A tyrosine on the N-terminal tail of the target, a YlbF family regulator, marks one end of a site that continues through a short acidic helix into a partly hydrophobic loop. Facing it is a three-helix minibinder of 74 residues.

The target: MKKIYSIHEAEVVLPSVTVGEFFLKLLHAATNGHLLHLQTKSYSEHKALQGYYEKLPDAVDTIIEQYQGAYQKIVEYPNMYEPPKADALQEVTSIRDFIVANRSVIGDYTSLQNEVDALLSIVESTMYKLTFLD

The starting binder: SNSPADDDRINSLVNQIKALMAQLRAGGGLSDADRRARGQRLIEAASEILRDYPDIPPSLRRALYLVRKAGRRQ

Here is the predicted structure of the unmutated complex.
Amino acid sequence: MKKIYSIHEAEVVLPSVTVGEFFLKLLHAATNGHLLHLQTKSYSEHKALQGYYEKLPDAVDTIIEQYQGAYQKIVEYPNMYEPPKADALQEVTSIRDFIVANRSVIGDYTSLQNEVDALLSIVESTMYKLTFLD
Amino acid sequence: SNSPADDDRINSLVNQIKALMAQLRAGGGLSDADRRARGQRLIEAASEILRDYPDIPPSLRRALYLVRKAGRRQ
Repeated sequence: MKKIYSIHEAEVVLPSVTVGEFFLKLLHAATNGHLLHLQTKSYSEHKALQGYYEKLPDAVDTIIEQYQGAYQKIVEYPNMYEPPKADALQEVTSIRDFIVANRSVIGDYTSLQNEVDALLSIVESTMYKLTFLD
Repeated sequence: SNSPADDDRINSLVNQIKALMAQLRAGGGLSDADRRARGQRLIEAASEILRDYPDIPPSLRRALYLVRKAGRRQ
């Protein structure tokens, strides 16, 4: 009669990072894309990564500035850095997955989340180029 | 074989876990300290169920392990 309970495994989804960690990794993603762009021997990869590292900084800056305006606070960043994965598609995919898993950490304001969608557009477009173009 | 009183306690802790997760999902403005405190409360609630009520469905057990993991990451 009593029973009930009811937490489903799929419902246990929380961000794994702080706001500072979230933004810092996205800021570093441009540099990591730039490093891979300079290290690759693939011309198509070279050009795809160029578009990625050139577009990411403005997109990330927009999100951070909008967050700071919305919450009237300045983000503090940890002293951390993770170098890129050796494979470009794996690196860019890891950034897409990281965004999807953690985007809720900055809250659910539609205007902020719309800018996160714009960031994902850059990332997913780059994944297309890395996957299908040679 | 949980009693009705056991079910009441498990459901109370499950409701606390759900509320804490909802607060963390909506809490873009929460301080790091506030997020850590809520993460700790998630760990405590999930750990109580896992410790004190071994006769829970395997699916709930698996979800509670994920809750503790998520709490540690806050």

All structures and effects on binding here are computed predictions, not measurements. Each round changes binder residues in the incumbent, the best design so far, and only an improvement replaces it.

Pro4Glu, Leu30Glu and Ala63Gln: gain, loss or wash? Pro4 and Leu30 graze target Lys2 and Lys73 respectively, while Ala63, in helix 3, rests on target Ile7 and Glu9. A predicted loss, with no reliable placement on the target. Polar glutamine may suit the isoleucine poorly, though either glutamate could be responsible.

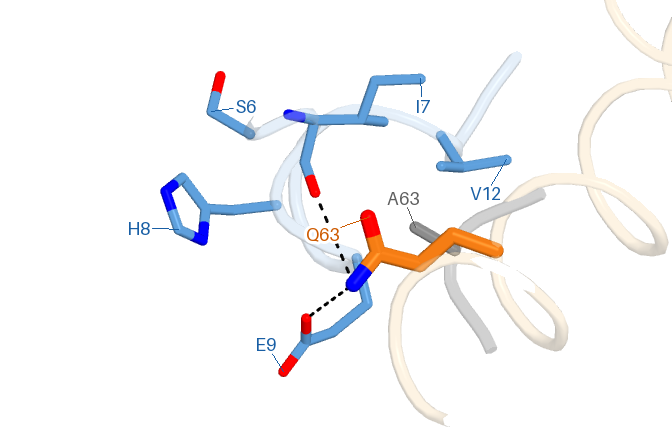
Ala63Gln by target Ile7 and Glu9, with the old side chain gray, the new one orange and target residues blue. Only one of the repeated predictions is pictured each time, with dashes for its possible hydrogen bonds; the discussion ignores those that don't recur across predictions.

Could you tell me whether Asp7Gly, Lys18Arg and Ala63Met improve affinity? In helix 1, Asp7 hydrogen-bonds to target Tyr5 and the Lys3 backbone, and Lys18 to the target's Ser6 backbone; Ala63 meets target Ile7 and Glu9. Yes, predicted affinity improves, making this the incumbent. Arg18 forms a salt bridge with target Glu11, Met63 keeps alanine's partners, and Gly7 makes little contact. Charge pairing and fuller packing may both help.

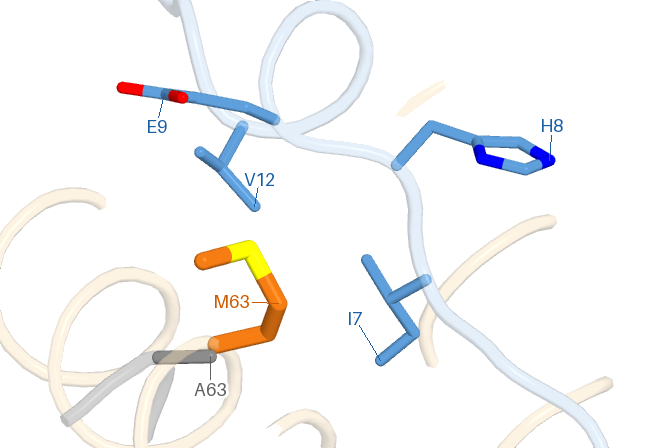
Ala63Met beside target Ile7, Glu9 and Val12.

If Gly28Ala, Met63Ala and Arg73Gln were the only differences, would binding stay the same? Loop residue Gly28 hydrogen-bonds through its backbone to target Tyr67, Met63 covers target Ile7 and Glu9, and Arg73 brushes target Ser16. No, it is predicted to decrease, and the pose becomes uncertain. Losing methionine's bulk or glycine's flexibility could explain it.

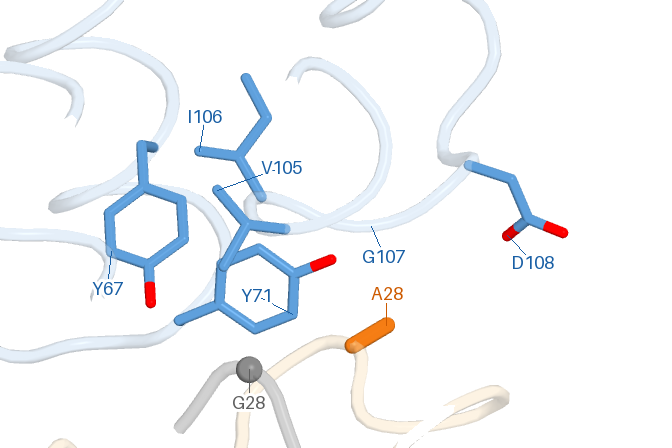
Gly28Ala near target Tyr67 and Tyr71.

Will Arg25Glu, Ala26Asn and Ala70Glu let the binder engage more strongly? Arg25, in helix 1, hydrogen-bonds to the target's Glu11 backbone, Ala26 skims target Gly107 and its surroundings, and Ala70 lies against target Leu14. No, far less strongly in the prediction, with no dependable pose. New negative charges probably sit badly beside a glutamate and a hydrophobic leucine.

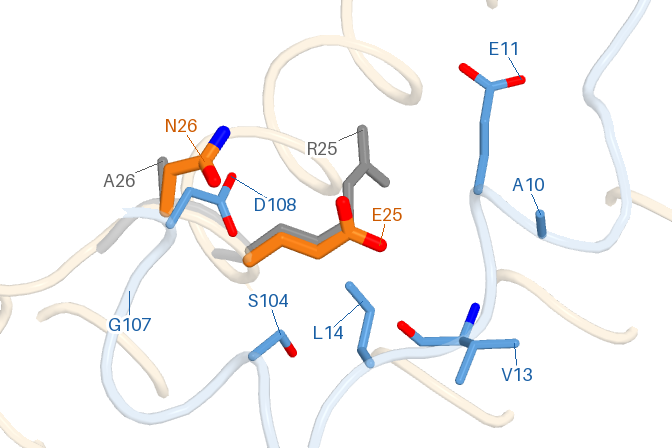
Arg25Glu and Ala26Asn, overlaid near target Glu11, Leu14 and Gly107.

Are Arg25His, Gly29Tyr and Met63Val a gain, a loss or a wash? Arg25 holds the target's Glu11 backbone, Gly29's backbone bonds to target Lys73, and Met63 lies over target Ile7 and Glu9. A computed loss, leaving the new contacts uncertain. Histidine and valine may lack the reach of the side chains they replace.

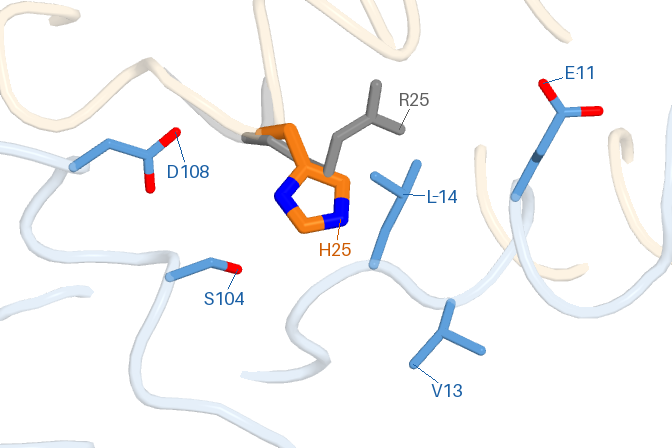
Arg25His beside target Glu11, Val13 and Leu14.

Does affinity improve with Asn11Glu, Gly28Met and Arg35Tyr? Asn11, in helix 1, hydrogen-bonds to the target backbone at Lys3 and Tyr5; Gly28 bonds to target Tyr67, and Arg35 grazes target Pro15 and Val105. No, predicted affinity drops sharply, and no clear pose emerges. One plausible cause is that glutamate's side chain cannot donate hydrogen bonds as asparagine's amide does.

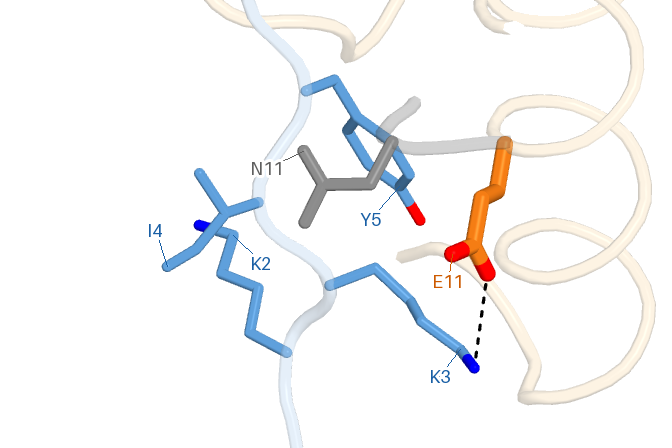
Asn11Glu alongside target Lys2 through Tyr5.

Would binding be unchanged by Asn2Pro, Asp32Arg and Ser59Asp? Asp32, in helix 2, leans on target Thr18, while the other two have no lasting partner. No, it is predicted to increase greatly, and all three changes carry forward. Arg32 forms a salt bridge with target Glu21 and bonds to the target's Ser16 backbone, while binder Arg35 gains a bond to the target's Pro15 backbone. Pro2 and Asp59 find no steady contact, so the charge reversal is the likeliest cause, though it is not tested alone.

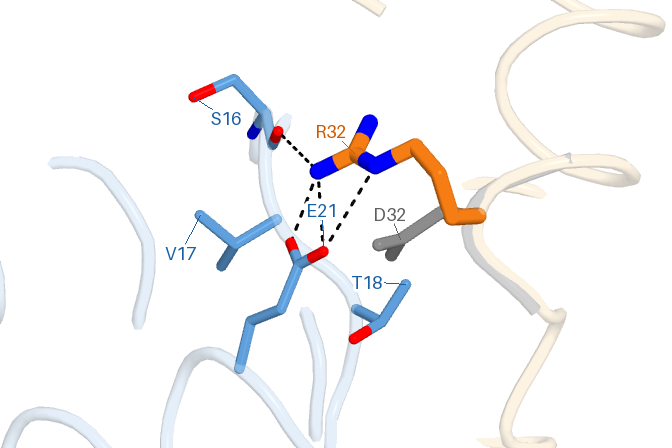
Asp32Arg, overlaid near target Ser16, Thr18 and Glu21.

Will Met21Leu, in helix 1 where methionine nestles against target Glu11, Val12 and Leu14, give a stronger grip? No, the modelled grip is weaker. Leucine keeps those partners, but packing shifts elsewhere: binder Leu24 gains target Leu14, for instance, while binder Ile10 loses target Ile4 and binder Arg35 stops packing against target Val17. Flexible, unbranched methionine may fit this surface better.

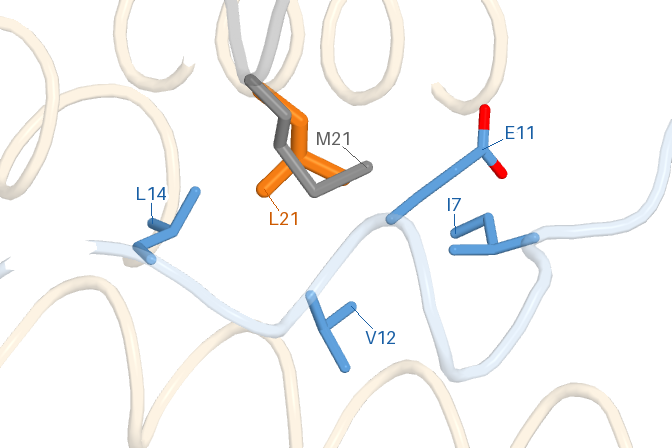
Met21Leu against target Glu11, Val12 and Leu14.

A quick check on Ile17Leu, Gly27Met and Gly29Met: gain, loss or wash? Ile17 just reaches target Ile7, Gly27's backbone bonds to target Tyr67, and Gly29 brushes target Val19, Tyr67 and Lys73. A large predicted loss, without a trustworthy pose. The loop may need glycine's small size and backbone freedom to turn so near the target.

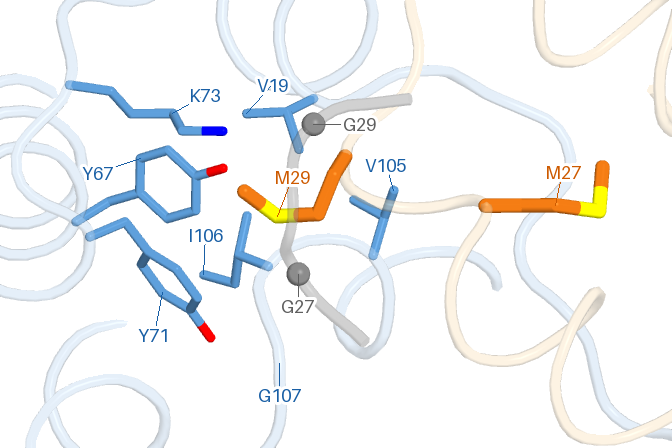
Gly27Met and Gly29Met, overlaid near target Val19, Tyr67 and Lys73.

Can you say whether Asn11Arg, Asn15Glu and Arg73Ala raise affinity? Asn11 bonds to the backbone of the target's tail, Asn15 rests on target Tyr5, and Arg73 skims target Leu14 and Ser16. No, computed affinity falls steeply, and the binder's position is unresolved. Arginine can donate hydrogen bonds but may be too long for asparagine's place; the other changes could also contribute.

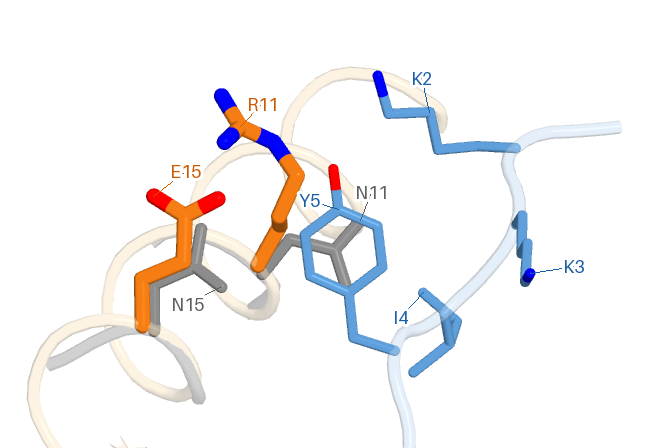
Asn11Arg and Asn15Glu, overlaid beside target Lys2 through Tyr5.

With only Asn11Phe, Arg25Gln and Arg35His altered, would binding hold steady? All three original side chains hydrogen-bond to target backbone: Asn11 at Lys3 and Tyr5, Arg25 at Glu11, and Arg35 at Pro15 and Val17. No, it is expected to decrease greatly, with no convincing arrangement. Phenylalanine cannot make such bonds, and the other replacements may fall short of their partners.

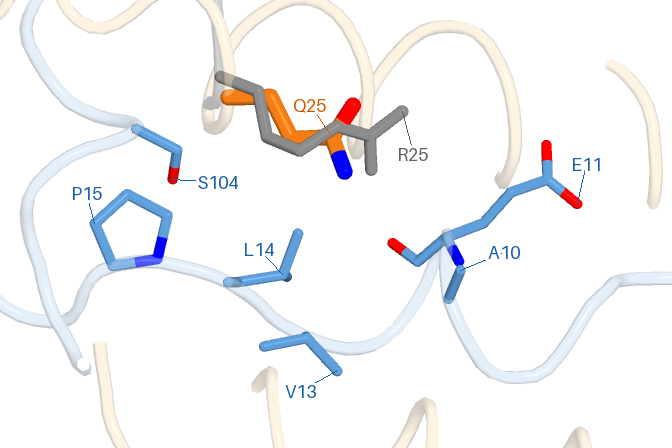
Arg25Gln, overlaid near target Glu11 and Leu14.

Will the binder hold more tightly with Arg18Tyr, Arg32Asn and Arg62Lys? These arginines form salt bridges with target Glu11, Glu21 and Glu9 respectively. No, much less tightly by prediction, and new contacts cannot be assigned. Removing two positive charges opposite an acidic surface is a likely cause; whether lysine alone would serve at position 62 stays open.

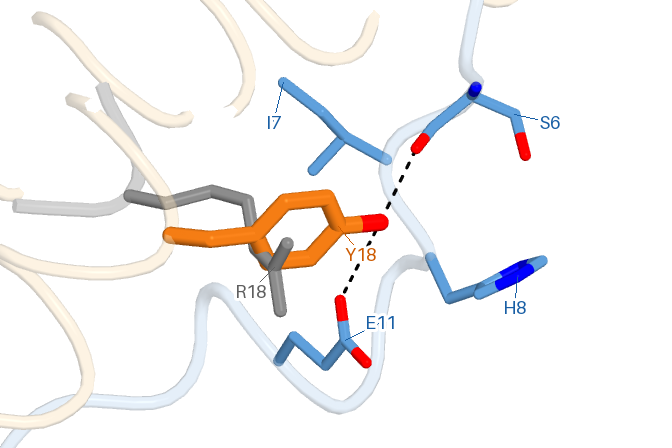
Arg18Tyr near target Ser6, His8 and Glu11.

Is Leu30Ala, trimming a loop residue that only grazes target Thr18, a gain, a loss or a wash? A predicted gain, and the new incumbent. Alanine still just brushes that threonine. Elsewhere, binder Pro2 and Leu24 settle against target Ile4 and Leu14, and the binder's Arg25 backbone bonds to target Ser104, while binder Gly27 releases target Tyr67. A smaller side chain may let the loop and helix 1 seat better.

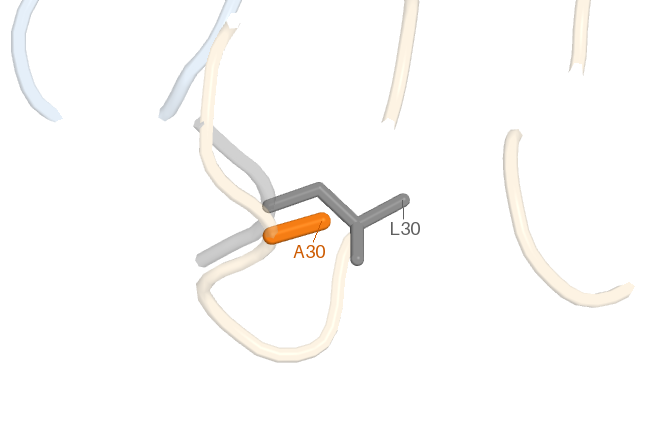
Leu30Ala, with no target residue close enough to draw.

Do Leu13Met, Asp34Glu and Ala45Leu, at positions in helices 1 and 2 without steady target contact, improve affinity? No, predicted affinity drops. The new side chains also stay off the target. Binder Gly27 regains target Tyr67, but binder Pro2, Val14 and Leu24 lose their packing against target Ile4, Tyr5 and Leu14 respectively, which suggests an indirect shift of the helices.

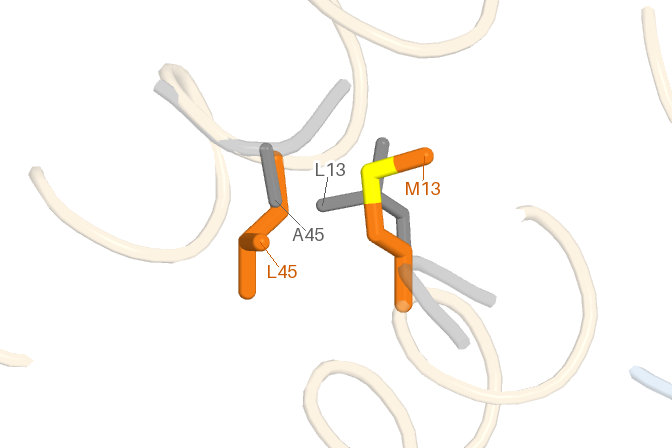
Leu13Met and Ala45Leu, with no target residue in range.

If Arg18Lys, Arg25Lys and Arg32Tyr were all that differed, would binding remain the same? Arg18 and Arg32 pair with target Glu11 and Glu21, while Arg25 bonds to the target's Glu11 backbone and lies along target Leu14. No, a large decrease is predicted, with no settled pose. Lysine keeps the charge but lacks arginine's broad hydrogen-bonding head, which may matter, although losing Arg32 could be enough.

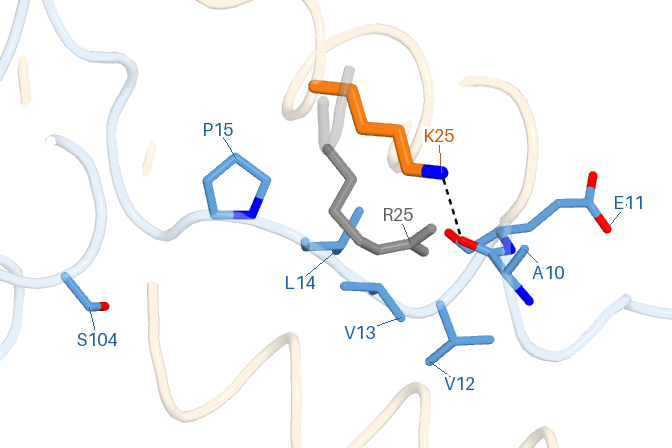
Arg25Lys beside target Glu11, Leu14 and Ser104.

Will Gly39Ala, at a helix 2 position with no lasting target partner, strengthen engagement? No, modelled engagement weakens. Alanine makes no steady contact either, and although it usually favors helices, the contacts do not explain this result.

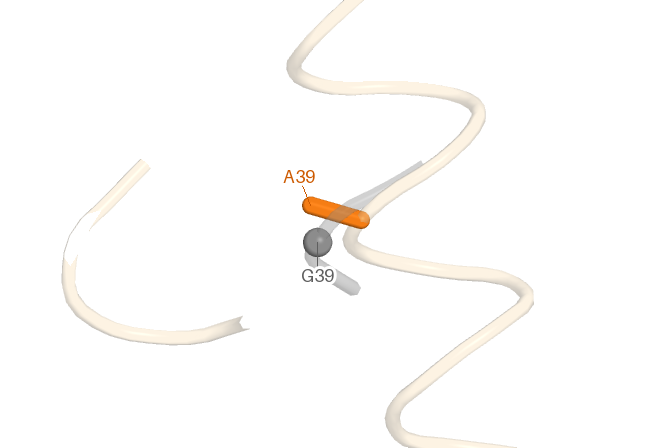
Gly39Ala, with no target residue near enough to show.

Gain, loss or wash for Leu13Met, Val14Ile and Ala45Leu? Only Val14 steadily touches the target, at Tyr5 and Ile7. A predicted wash, so the incumbent stays. Ile14 keeps the same partners, while binder Pro2 loses target Ile4. Since Leu13Met and Ala45Leu are tolerated here, Asp34Glu may explain their earlier loss, unless Ile14 is offsetting a cost.

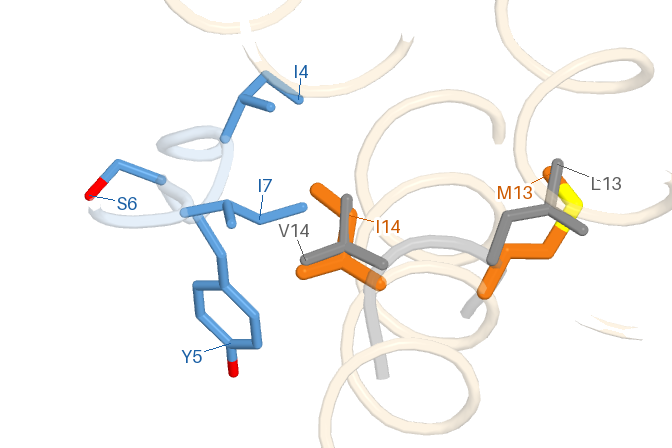
Val14Ile and Leu13Met, shown with target Tyr5 and Ile7.

Which design comes out best? The one carrying Asn2Pro, Asp7Gly, Lys18Arg, Leu30Ala, Asp32Arg, Ser59Asp and Ala63Met, which has a confidently modelled interface and is predicted to bind far better than the start.

Its sequence: SPSPADGDRINSLVNQIRALMAQLRAGGGASRADRRARGQRLIEAASEILRDYPDIPPDLRRMLYLVRKAGRRQ

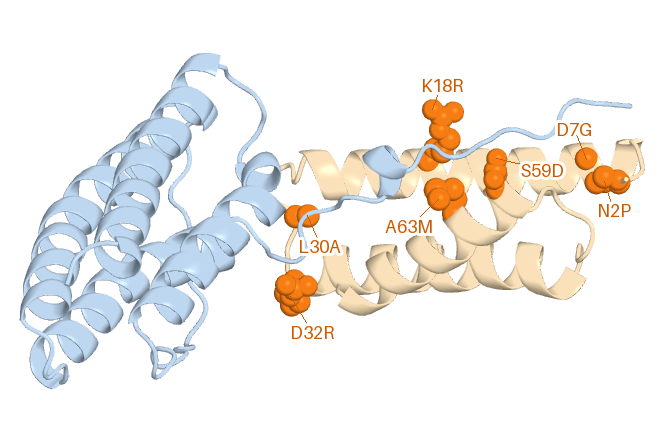
The final complex, with the target pale blue, the binder pale orange and side chains that differ from the start as orange spheres.

What, then, does this target want from a binder? The predictions favor arginines at binder positions 18, 32 and 62, facing target Glu11, Glu21 and Glu9. They also favor side chains that hydrogen-bond to exposed target backbone: binder Asn11 along the tail, and Arg25 and Arg35 along the short helix and following loop. Much of this evidence comes from grouped changes, so individual contributions remain inferred.

Between these polar anchors, the predictions favor hydrophobic cover for target Tyr5, Ile7, Val12 and Leu14, supplied by binder Met21 and Met63, valine or perhaps isoleucine at 14, leucines at 24, 60 and 66, and a small Ala70. The binder's loop fares best with glycines at 27 to 29 and alanine at 30. The predictions argue against acids facing the target's glutamates or Leu14, bulk in that loop, replacing Asn11 or the anchoring arginines, and even the mild-looking Met21Leu and Gly39Ala.